User: How does an antibody grip a surface where charged side chains sit among hydrophobic ones and exposed backbone? Such a site lies on the strands and loops of a bacterial protein, the ATP synthase F1 complex delta/epsilon subunit N-terminal domain-containing protein.

The target sequence is: MIIKLVLPYRTILDQPVDKISAPGTEGHFQVLPRHIDVVWSLQPGIMTLTSDNLETYYAIQRGTLVKEGDTVYVSTLQAVKGESLEKLHQTLSENYQQQDEREKKANDVLVKLETDTIRRFMEIES

The starting antibody Fv is: VH: QVQLVQSGAEVKKPGASVKVSCKAFGYTFTEYYMHWVRQAPGQGLEWVGWIDLFNGQTRYAQKFQGRVTMTRDTSISTAYMELSRLRSDDTAVYYCARQELDQSTGMDSWGQGTMVTVSS VL: DIQMTQSPSSVSASVGDRVTIACQASQYISSFLNWYQQRPGKAPQLLIYKASNLQSGVPSRFSGSGSGTDFTLTINSLQPEDFATYYCQQNYSRRPTFGGGTKLEIK

Here is the predicted structure of the unmutated complex.
């Protein structure tokens, strides 16, 4: 299974992965290689990647996860890799307190990211 | 200018240990894996292991498990590989090579290599 | 571990020739395959990453193709500096592995 973590202006993650744990709007969920194709909405939180029994942690913002065959696209406004859960929790609090003026631009960019992610999912079915 | 500079050649006896250093210049050290790759005389490339320079996680090739330790000192942008219980078939040039974290790109910069000779 | 098999093990060619080198993985690796060039007495250099992406500074006469288990490096119009050993390497697994190498010699 491949994960691609996409920000508004660049891809920051493009690698093989065995399991993804992500913060959905209705709770955390896990994606495995044999999981069916899906689209899920993401809330701010910690995404955990597992590969060869190694865990890596990313603080992510609002966004969308799309599993499209063997590839999972995660589109979000911000993402920061953490050394540990504790340090990443601090980073999540600090980075995501920035706020009001950027929210309008973020909403516009998020809509585009979600649209592009969903469009890519629909291209598989055509 | 990206550069990886390794410590000098070493001659060791069987059963000893060797520690090779790799100092990085010209880029943000902690944004990379550091791989170690060896090449015995007249032979191909053999992957020894990597260290994630951001979080310190490691992975080693199975044949080196239990004999190799990879570490880093981020304050001086230096990675280390220590190989213990040396034997004659460990004679090789040992390279450090960086790979960008989180992107499945290749090893895009290599050190000059360190010759390690194990002889009785 | 994923085994990488290169063929041929050596090839003789002339300046201006086109050369193709094959690499086969023992299992599916998607497109996570890299190619390296090693000149005698030098460290390896990255040529191609993710099967077909040219590394910055690599001449356009080099190209890569393939996906899954079968991959190809092609060198169009060989130059004198291209006589070297070429290695493929998978990084699909957390334990990368190299092919045995292909030595490209001047005829």
């Amino acid at each position: 299974m491949i994960i691609k973590l996409v920000l508004p202006y660049r891809t920051i993650l493009d690698q093989p992965v065995d399991k993804i744990s992500a913060p959905g709007t209705e709770g955390h969920f896990q994606v495995l290689p044999r999981h069916i194709d899906v689209v899920w909405s993401l809330q701010p939180g910690i995404m955990t990647l597992t590969s060869d029994n190694l865990e890596t942690y990313y603080a992510i913002q609002r966004g969308t996860l799309v599993k499209e065959g063997d590839t999972v696209y995660v589109s979000t406004l911000q993402a920061v890799k953490g050394e540990s859960l504790e340090k990443l929790h601090q980073t999540l609090s600090e980075n995501y307190q920035q706020q009001d003026e950027r929210e309008k631009k973020a909403n516009d960019v998020l809509v585009k990211l979600e649209t592009d992610t969903i469009r890519r999912f629909m291209e598989i079915e055509s | 200018q990206v550069q990886l500079v390794q410590s000098g050649a070493e001659v060791k006896k069987p059963g000893a240990s060797v520690k090779v250093s790799c100092k990085a210049f010209g880029y943000t050290f902690t944004e990379y894996y550091m791989h170690w790759v060896r090449q015995a005389p007249g032979q191909g490339l053999e992957w020894v292991g990597w260290i994630d320079l951001f979080n310190g996680q490691t992975r080693y090739a199975q044949k080196f498990q239990g004999r190799v330790t990879m570490t880093r000192d981020t304050s001086i942008s230096t990675a280390y590989m220590e190989l213990s219980r040396l034997r004659s078939d460990d004679t090789a040039v040992y390279y450090c090579a960086r790979q960008e974290l989180d992107q499945s790109t290749g090893m895009d910069s290599w050190g000059q290599g360190t010759m390690v000779t194990v002889s009785s | 571990d994923i085994q990488m098999t290169q063929s041929p093990s050596s090839v003789s060619a002339s300046v201006g020739d086109r050369v193709t080198i094959a690499c086969q993985a023992s299992q599916y690796i998607s497109s996570f395959l890299n190619w390296y060039q090693q000149r005698p007495g030098k460290a390896p250099q990255l040529l191609i990453y993710k099967a077909s992406n040219l590394q910055s500074g690599v001449p356009s006469r080099f190209s890569g193709s393939g996906s899954g288990t079968d991959f190809t490096l092609t060198i169009n119009s060989l130059q004198p500096e291209d006589f070297a050993t070429y290695y493929c390497q998978q990084n699909y697994s957390r334990r990368p592995t190299f092919g045995g190498g292909t030595k490209l010699e001047i005829k």

Expert: It has to cover the hydrophobic patches while finding partners for the polar groups it buries. All structures and binding effects here are computed, not measured, and may be mistaken. H: and L: mark the heavy and light chains, unprefixed residues are the target's, and numbering is sequential along each chain.

At the start, CDR-H2 meets target Asp52, Leu54, Glu55 and Lys81 to Glu83. CDR-H3 lies along the strand around Asp14, and the light chain reaches Asp14, Pro16 and Asp52. Each variant is compared with the template, the best design so far.

User: How does H:p.Leu101Ile look for binding?

Expert: Unremarkable, with predicted binding about unchanged. This CDR-H3 leucine only grazes target Lys81, and isoleucine grazes Lys81 and Gln15. Neither isomer engages much, which may explain the tie. The template stays.

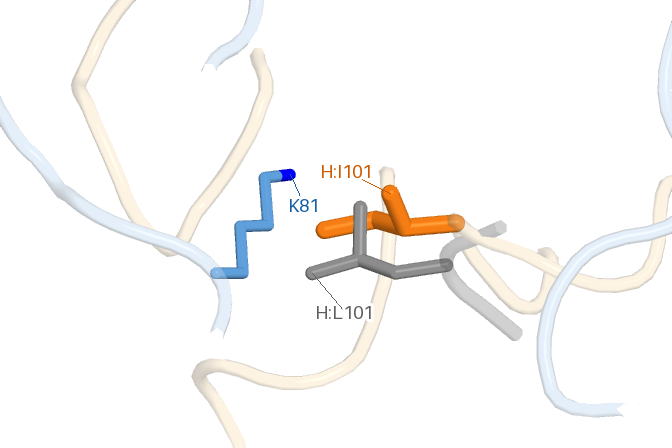
H:p.Leu101Ile beside target Lys81, with the old side chain gray, the new one orange and the target blue. Here and below, any dashes link polar atoms that lie close in one sampled model; the text goes by what most predictions agree on, which may be fewer bonds.

User: Does H:p.Arg59Lys/L:p.Phe32Ile leave binding better or worse than the template's?

Expert: Worse, by prediction. In CDR-H2, lysine keeps the salt bridge H:Arg59 makes to target Asp52 and its contact with Leu54, but loses the hydrogen bond to the Asp52 backbone. In CDR-L1, L:Phe32 covers Ile2, Gln15 and Pro16, while the smaller isoleucine reaches only Pro16. Either swap could be responsible, and neither is kept.

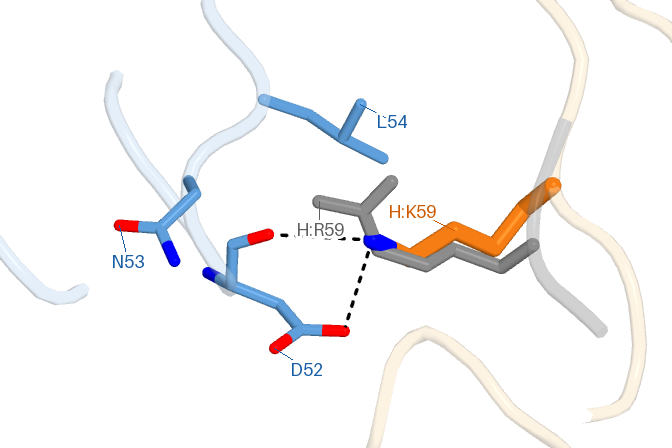
H:p.Arg59Lys with target Asp52, Asn53 and Leu54.

User: How would binding shift if the antibody took on H:p.Phe54Glu?

Expert: It would likely weaken sharply. The CDR-H2 phenylalanine rests against target Lys81, Gly82 and Glu83. The variant has no reliably modelled arrangement, so its contacts are unknown. Plausibly, glutamate gives up hydrophobic cover and brings a negative charge too near Glu83.

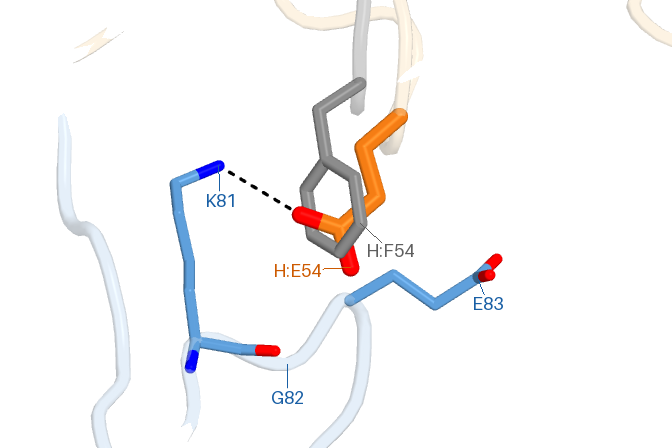
H:p.Phe54Glu with target Lys81, Gly82 and Glu83.

User: Is H:p.Arg59Thr harmful or helpful to the complex?

Expert: Harmful, in the prediction. Threonine loses both the salt bridge and the backbone hydrogen bond to target Asp52, and only brushes Leu54. Nearby, H:Trp50 comes off Leu54, and L:Arg94 gains contact there but loses its hydrogen bond to Ser51. A short, neutral side chain seems unable to replace arginine's reach and charge.

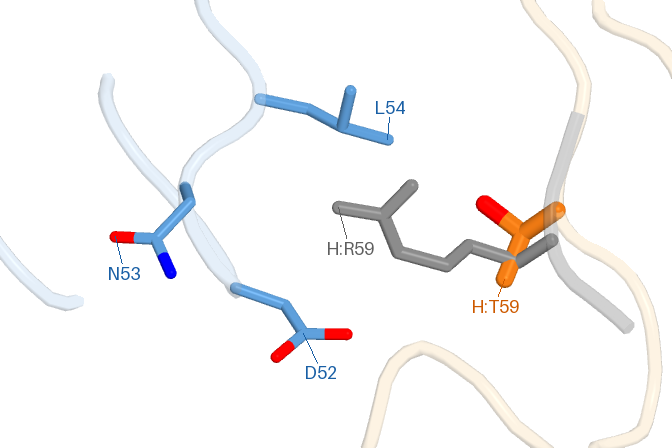
H:p.Arg59Thr with target Asp52, Asn53 and Leu54.

User: How would L:p.Lys50His/L:p.Arg94His change the interaction?

Expert: It is expected to weaken it greatly. In the template, L:Lys50 of CDR-L2 forms a salt bridge with target Asp14, while L:Arg94 of CDR-L3 hydrogen bonds to Ser51 and lies against Asp52. The variant cannot be placed on the target with confidence. Histidine is shorter and mostly uncharged, so it probably suits these acidic spots less well, though the two swaps cannot be judged separately.

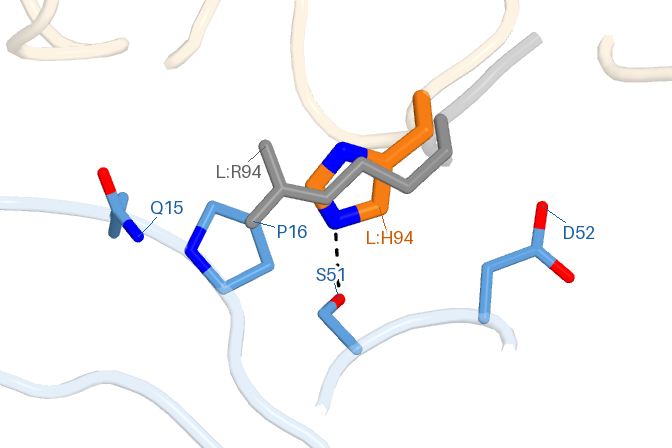
L:p.Arg94His with target Gln15, Pro16, Ser51 and Asp52.

User: What does H:p.Phe54Leu do to affinity?

Expert: It raises predicted affinity, and this variant becomes the template. Leucine covers the same target residues as phenylalanine, Lys81 to Glu83. CDR-H3 adjusts too: H:Leu101 settles against Lys81, and H:Asp102 gains contact with Asp14 while losing its hydrogen bond to Tyr58.

Taken with the glutamate result, this suggests that H:54 needs a hydrophobic side chain but no ring. The contacts do not clearly show why leucine does better.

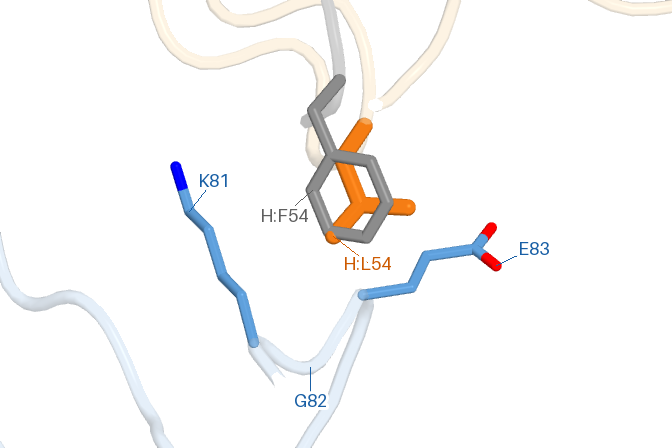
H:p.Phe54Leu with target Lys81, Gly82 and Glu83.

User: How does H:p.Glu100Gly/H:p.Leu101Ile look for binding?

Expert: Promising: modelled binding improves, and both swaps join the template. Neither glutamate nor glycine at H:100 holds a lasting target contact, while the contact made by H:101 moves from Lys81 to the hydrophobic Leu13.

Isoleucine alone is neutral on the starting design, so glycine may help by letting the loop resettle or by removing a charge. But glycine is never tried alone and the template has changed, so the credit stays with the pair.

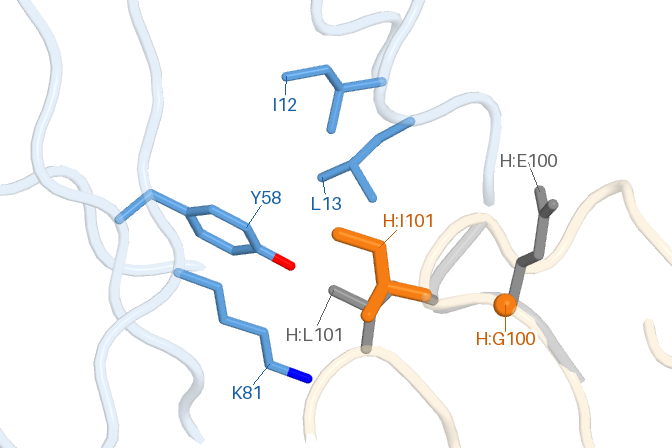
H:p.Glu100Gly/H:p.Leu101Ile with target Ile12, Leu13, Tyr58 and Lys81.

User: Tell me whether H:p.Asp102Tyr binds better or worse than the template.

Expert: Worse, as computed. H:Asp102 fits against target Ile12, Leu13 and Asp14 and hydrogen bonds to the Asp14 backbone. Tyrosine retains only Ile12. Its neighbours lose contacts as well: H:Ile101 leaves Leu13, and H:Gln103 and H:Ser104 lose backbone hydrogen bonds to the strand. The ring probably crowds the loop out of position.

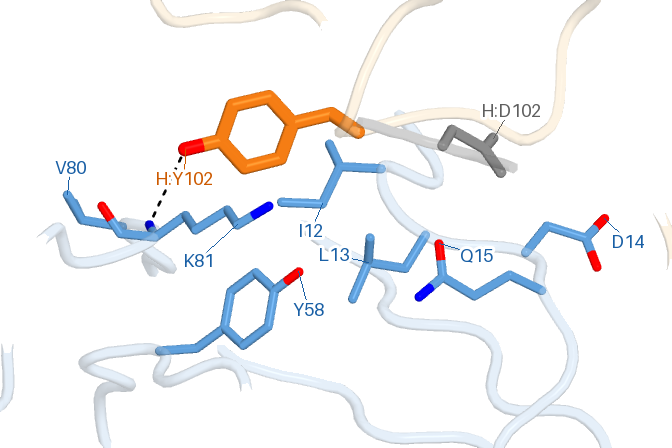
H:p.Asp102Tyr with target Ile12 to Gln15, Tyr58, Val80 and Lys81.

User: How would binding shift with H:p.Asp102Glu?

Expert: It is predicted to weaken. Glutamate still touches target Ile12, Leu13 and Asp14, but lacks the hydrogen bond to the backbone and puts its charge close to that of Asp14. One extra methylene apparently turns a well-placed acid into a source of repulsion.

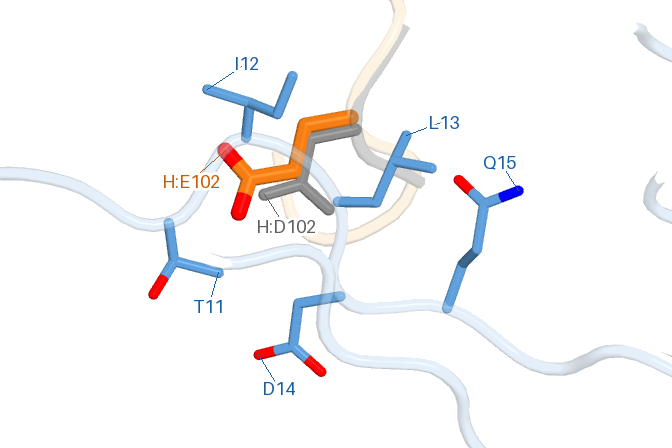
H:p.Asp102Glu with target Thr11 to Gln15.

User: Is L:p.Asn91Ser harmful or helpful to the complex?

Expert: Helpful, according to the prediction, and it enters the template. Neither residue at this CDR-L3 position touches the target consistently, so the effect is probably indirect, with the smaller serine giving its neighbours room. L:Lys50 and L:Arg94 gain hydrogen bonds to the backbone of target Asp14 and Pro16, respectively. Some CDR-H3 contacts go, including the backbone bond between H:Ser104 and Asp14.

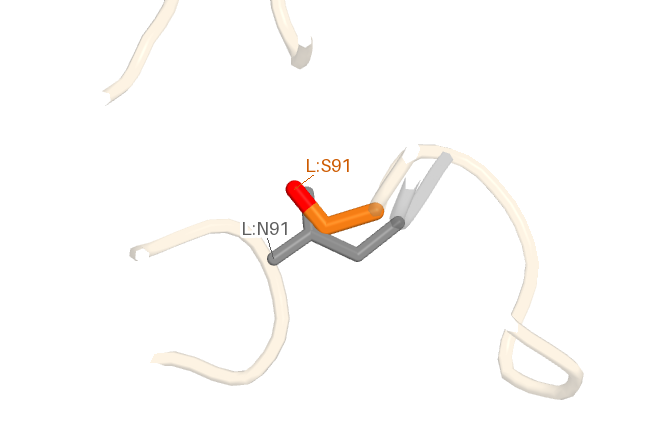
L:p.Asn91Ser, with no target residue near enough to draw.

User: How would H:p.Asp102Ile change the interaction?

Expert: It would weaken it severely, the modelling suggests. Aspartate now lies against target Leu13 and Asp14 and bonds to the Asp14 backbone, whereas isoleucine touches only Ile12. Farther off, H:Tyr33 loses a hydrogen bond to Lys81, and L:Lys50 ends up near the similarly charged Lys4. A branched side chain that cannot hydrogen bond seems to unsettle the wider interface.

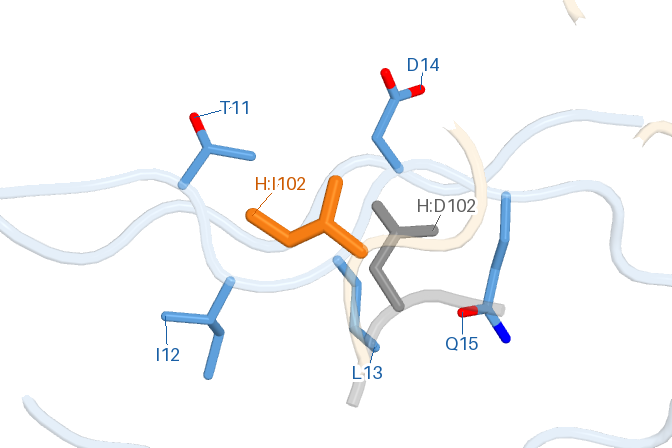
H:p.Asp102Ile with target Thr11 to Gln15.

User: What does H:p.Asp102Glu do to affinity now that the template carries L:Ser91?

Expert: It reduces predicted affinity, this time by a large margin. Glutamate keeps contact with target Leu13 and Asp14, but again trades the hydrogen bond for a close approach of like charges. L:Lys50 also loses its new bond to the Asp14 backbone, which may add to the cost. Aspartate stays.

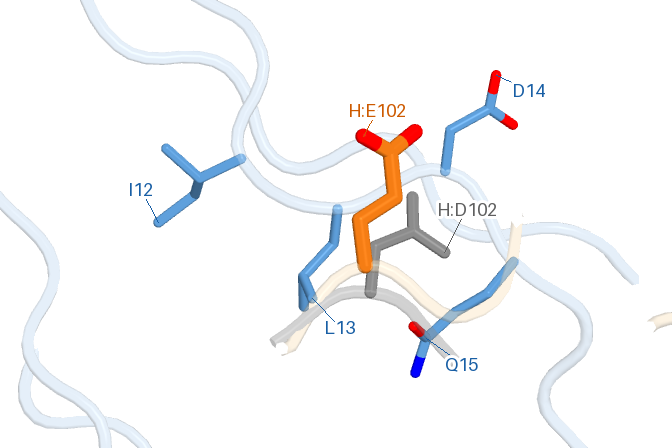
H:p.Asp102Glu with target Ile12 to Gln15.

User: How does H:p.Gln103Val/L:p.Tyr92Arg look for binding?

Expert: Poor; computed binding deteriorates. In CDR-H3, valine keeps glutamine's backbone hydrogen bond to target Gln15 and also leans against that residue. In CDR-L3, arginine rests on Pro16 as tyrosine does, so the direct contacts explain little. The cost may lie nearby, where H:Arg59 loses its salt bridge to target Asp52 and L:Arg94 shifts a hydrogen bond from Pro16 to Asp52. Neither swap can be singled out.

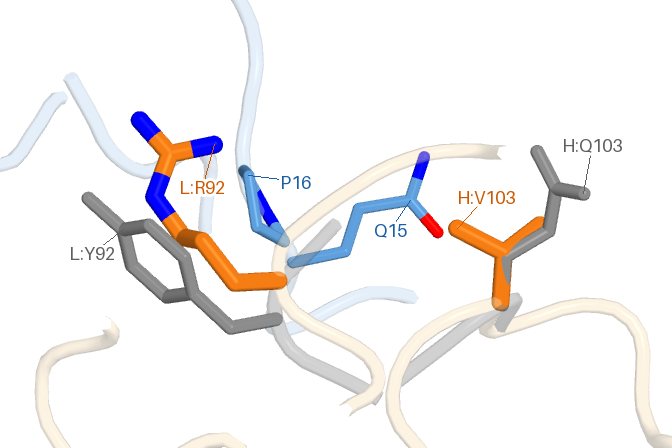
H:p.Gln103Val/L:p.Tyr92Arg with target Gln15 and Pro16.

User: Does H:p.Gln57His leave binding better or worse?

Expert: Neither; predicted binding looks about equal, so the template keeps glutamine. Both side chains at this CDR-H2 position contact target Leu54, but histidine lacks the hydrogen bond to the Glu55 backbone. That bond may be worth little, perhaps because water can replace it.

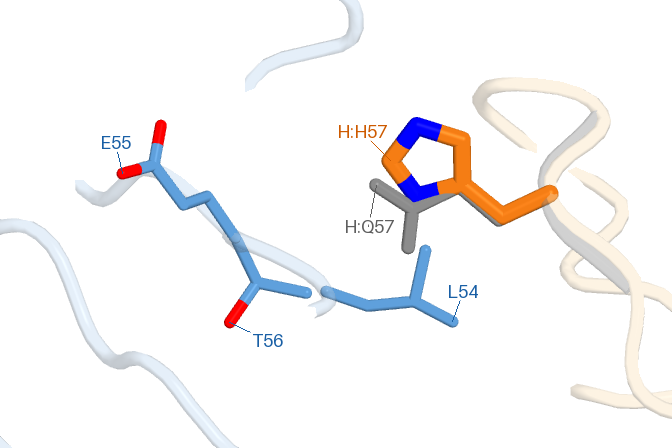
H:p.Gln57His with target Leu54, Glu55 and Thr56.

User: Which design comes out best overall?

Expert: The one carrying H:p.Phe54Leu/H:p.Glu100Gly/H:p.Leu101Ile/L:p.Asn91Ser. It is predicted to bind far better than the start, and its interface is modelled with confidence.

Its sequence is: VH: QVQLVQSGAEVKKPGASVKVSCKAFGYTFTEYYMHWVRQAPGQGLEWVGWIDLLNGQTRYAQKFQGRVTMTRDTSISTAYMELSRLRSDDTAVYYCARQGIDQSTGMDSWGQGTMVTVSS VL: DIQMTQSPSSVSASVGDRVTIACQASQYISSFLNWYQQRPGKAPQLLIYKASNLQSGVPSRFSGSGSGTDFTLTINSLQPEDFATYYCQQSYSRRPTFGGGTKLEIK

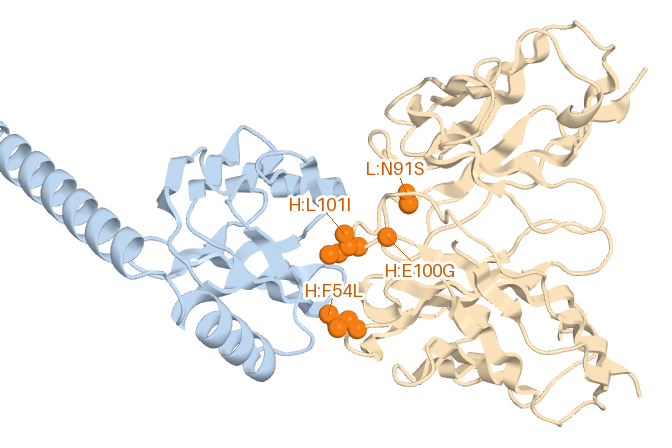
The whole final complex, with the target pale blue, the binder pale orange and side chains that differ from the start as orange spheres.

User: What does this target want from a binder?

Expert: Along the target strand from Leu13 to Pro16, the predictions favor a short hydrogen-bonding aspartate at H:102. They also favor glycine and isoleucine together at H:100 and H:101, and a small serine at L:91. Positive L:Lys50 and L:Arg94 serve target Asp14 and the Ser51 region, and aromatic L:Phe32 and L:Tyr92 cover Pro16, although the evidence for these comes only from paired swaps.

In CDR-H2, they favor a hydrophobic leucine at H:54 over target Lys81 to Glu83, and a long, positive arginine at H:59 for target Asp52. H:57 accepts glutamine or histidine. H:Tyr33 and H:Asp52 hold Lys81, and H:Trp50 covers target Leu54, but no variant tests them.

The predictions argue against an acid at H:54, a short neutral residue at H:59, histidines at both L:50 and L:94, and a longer acid or bulky hydrophobic side chain at H:102.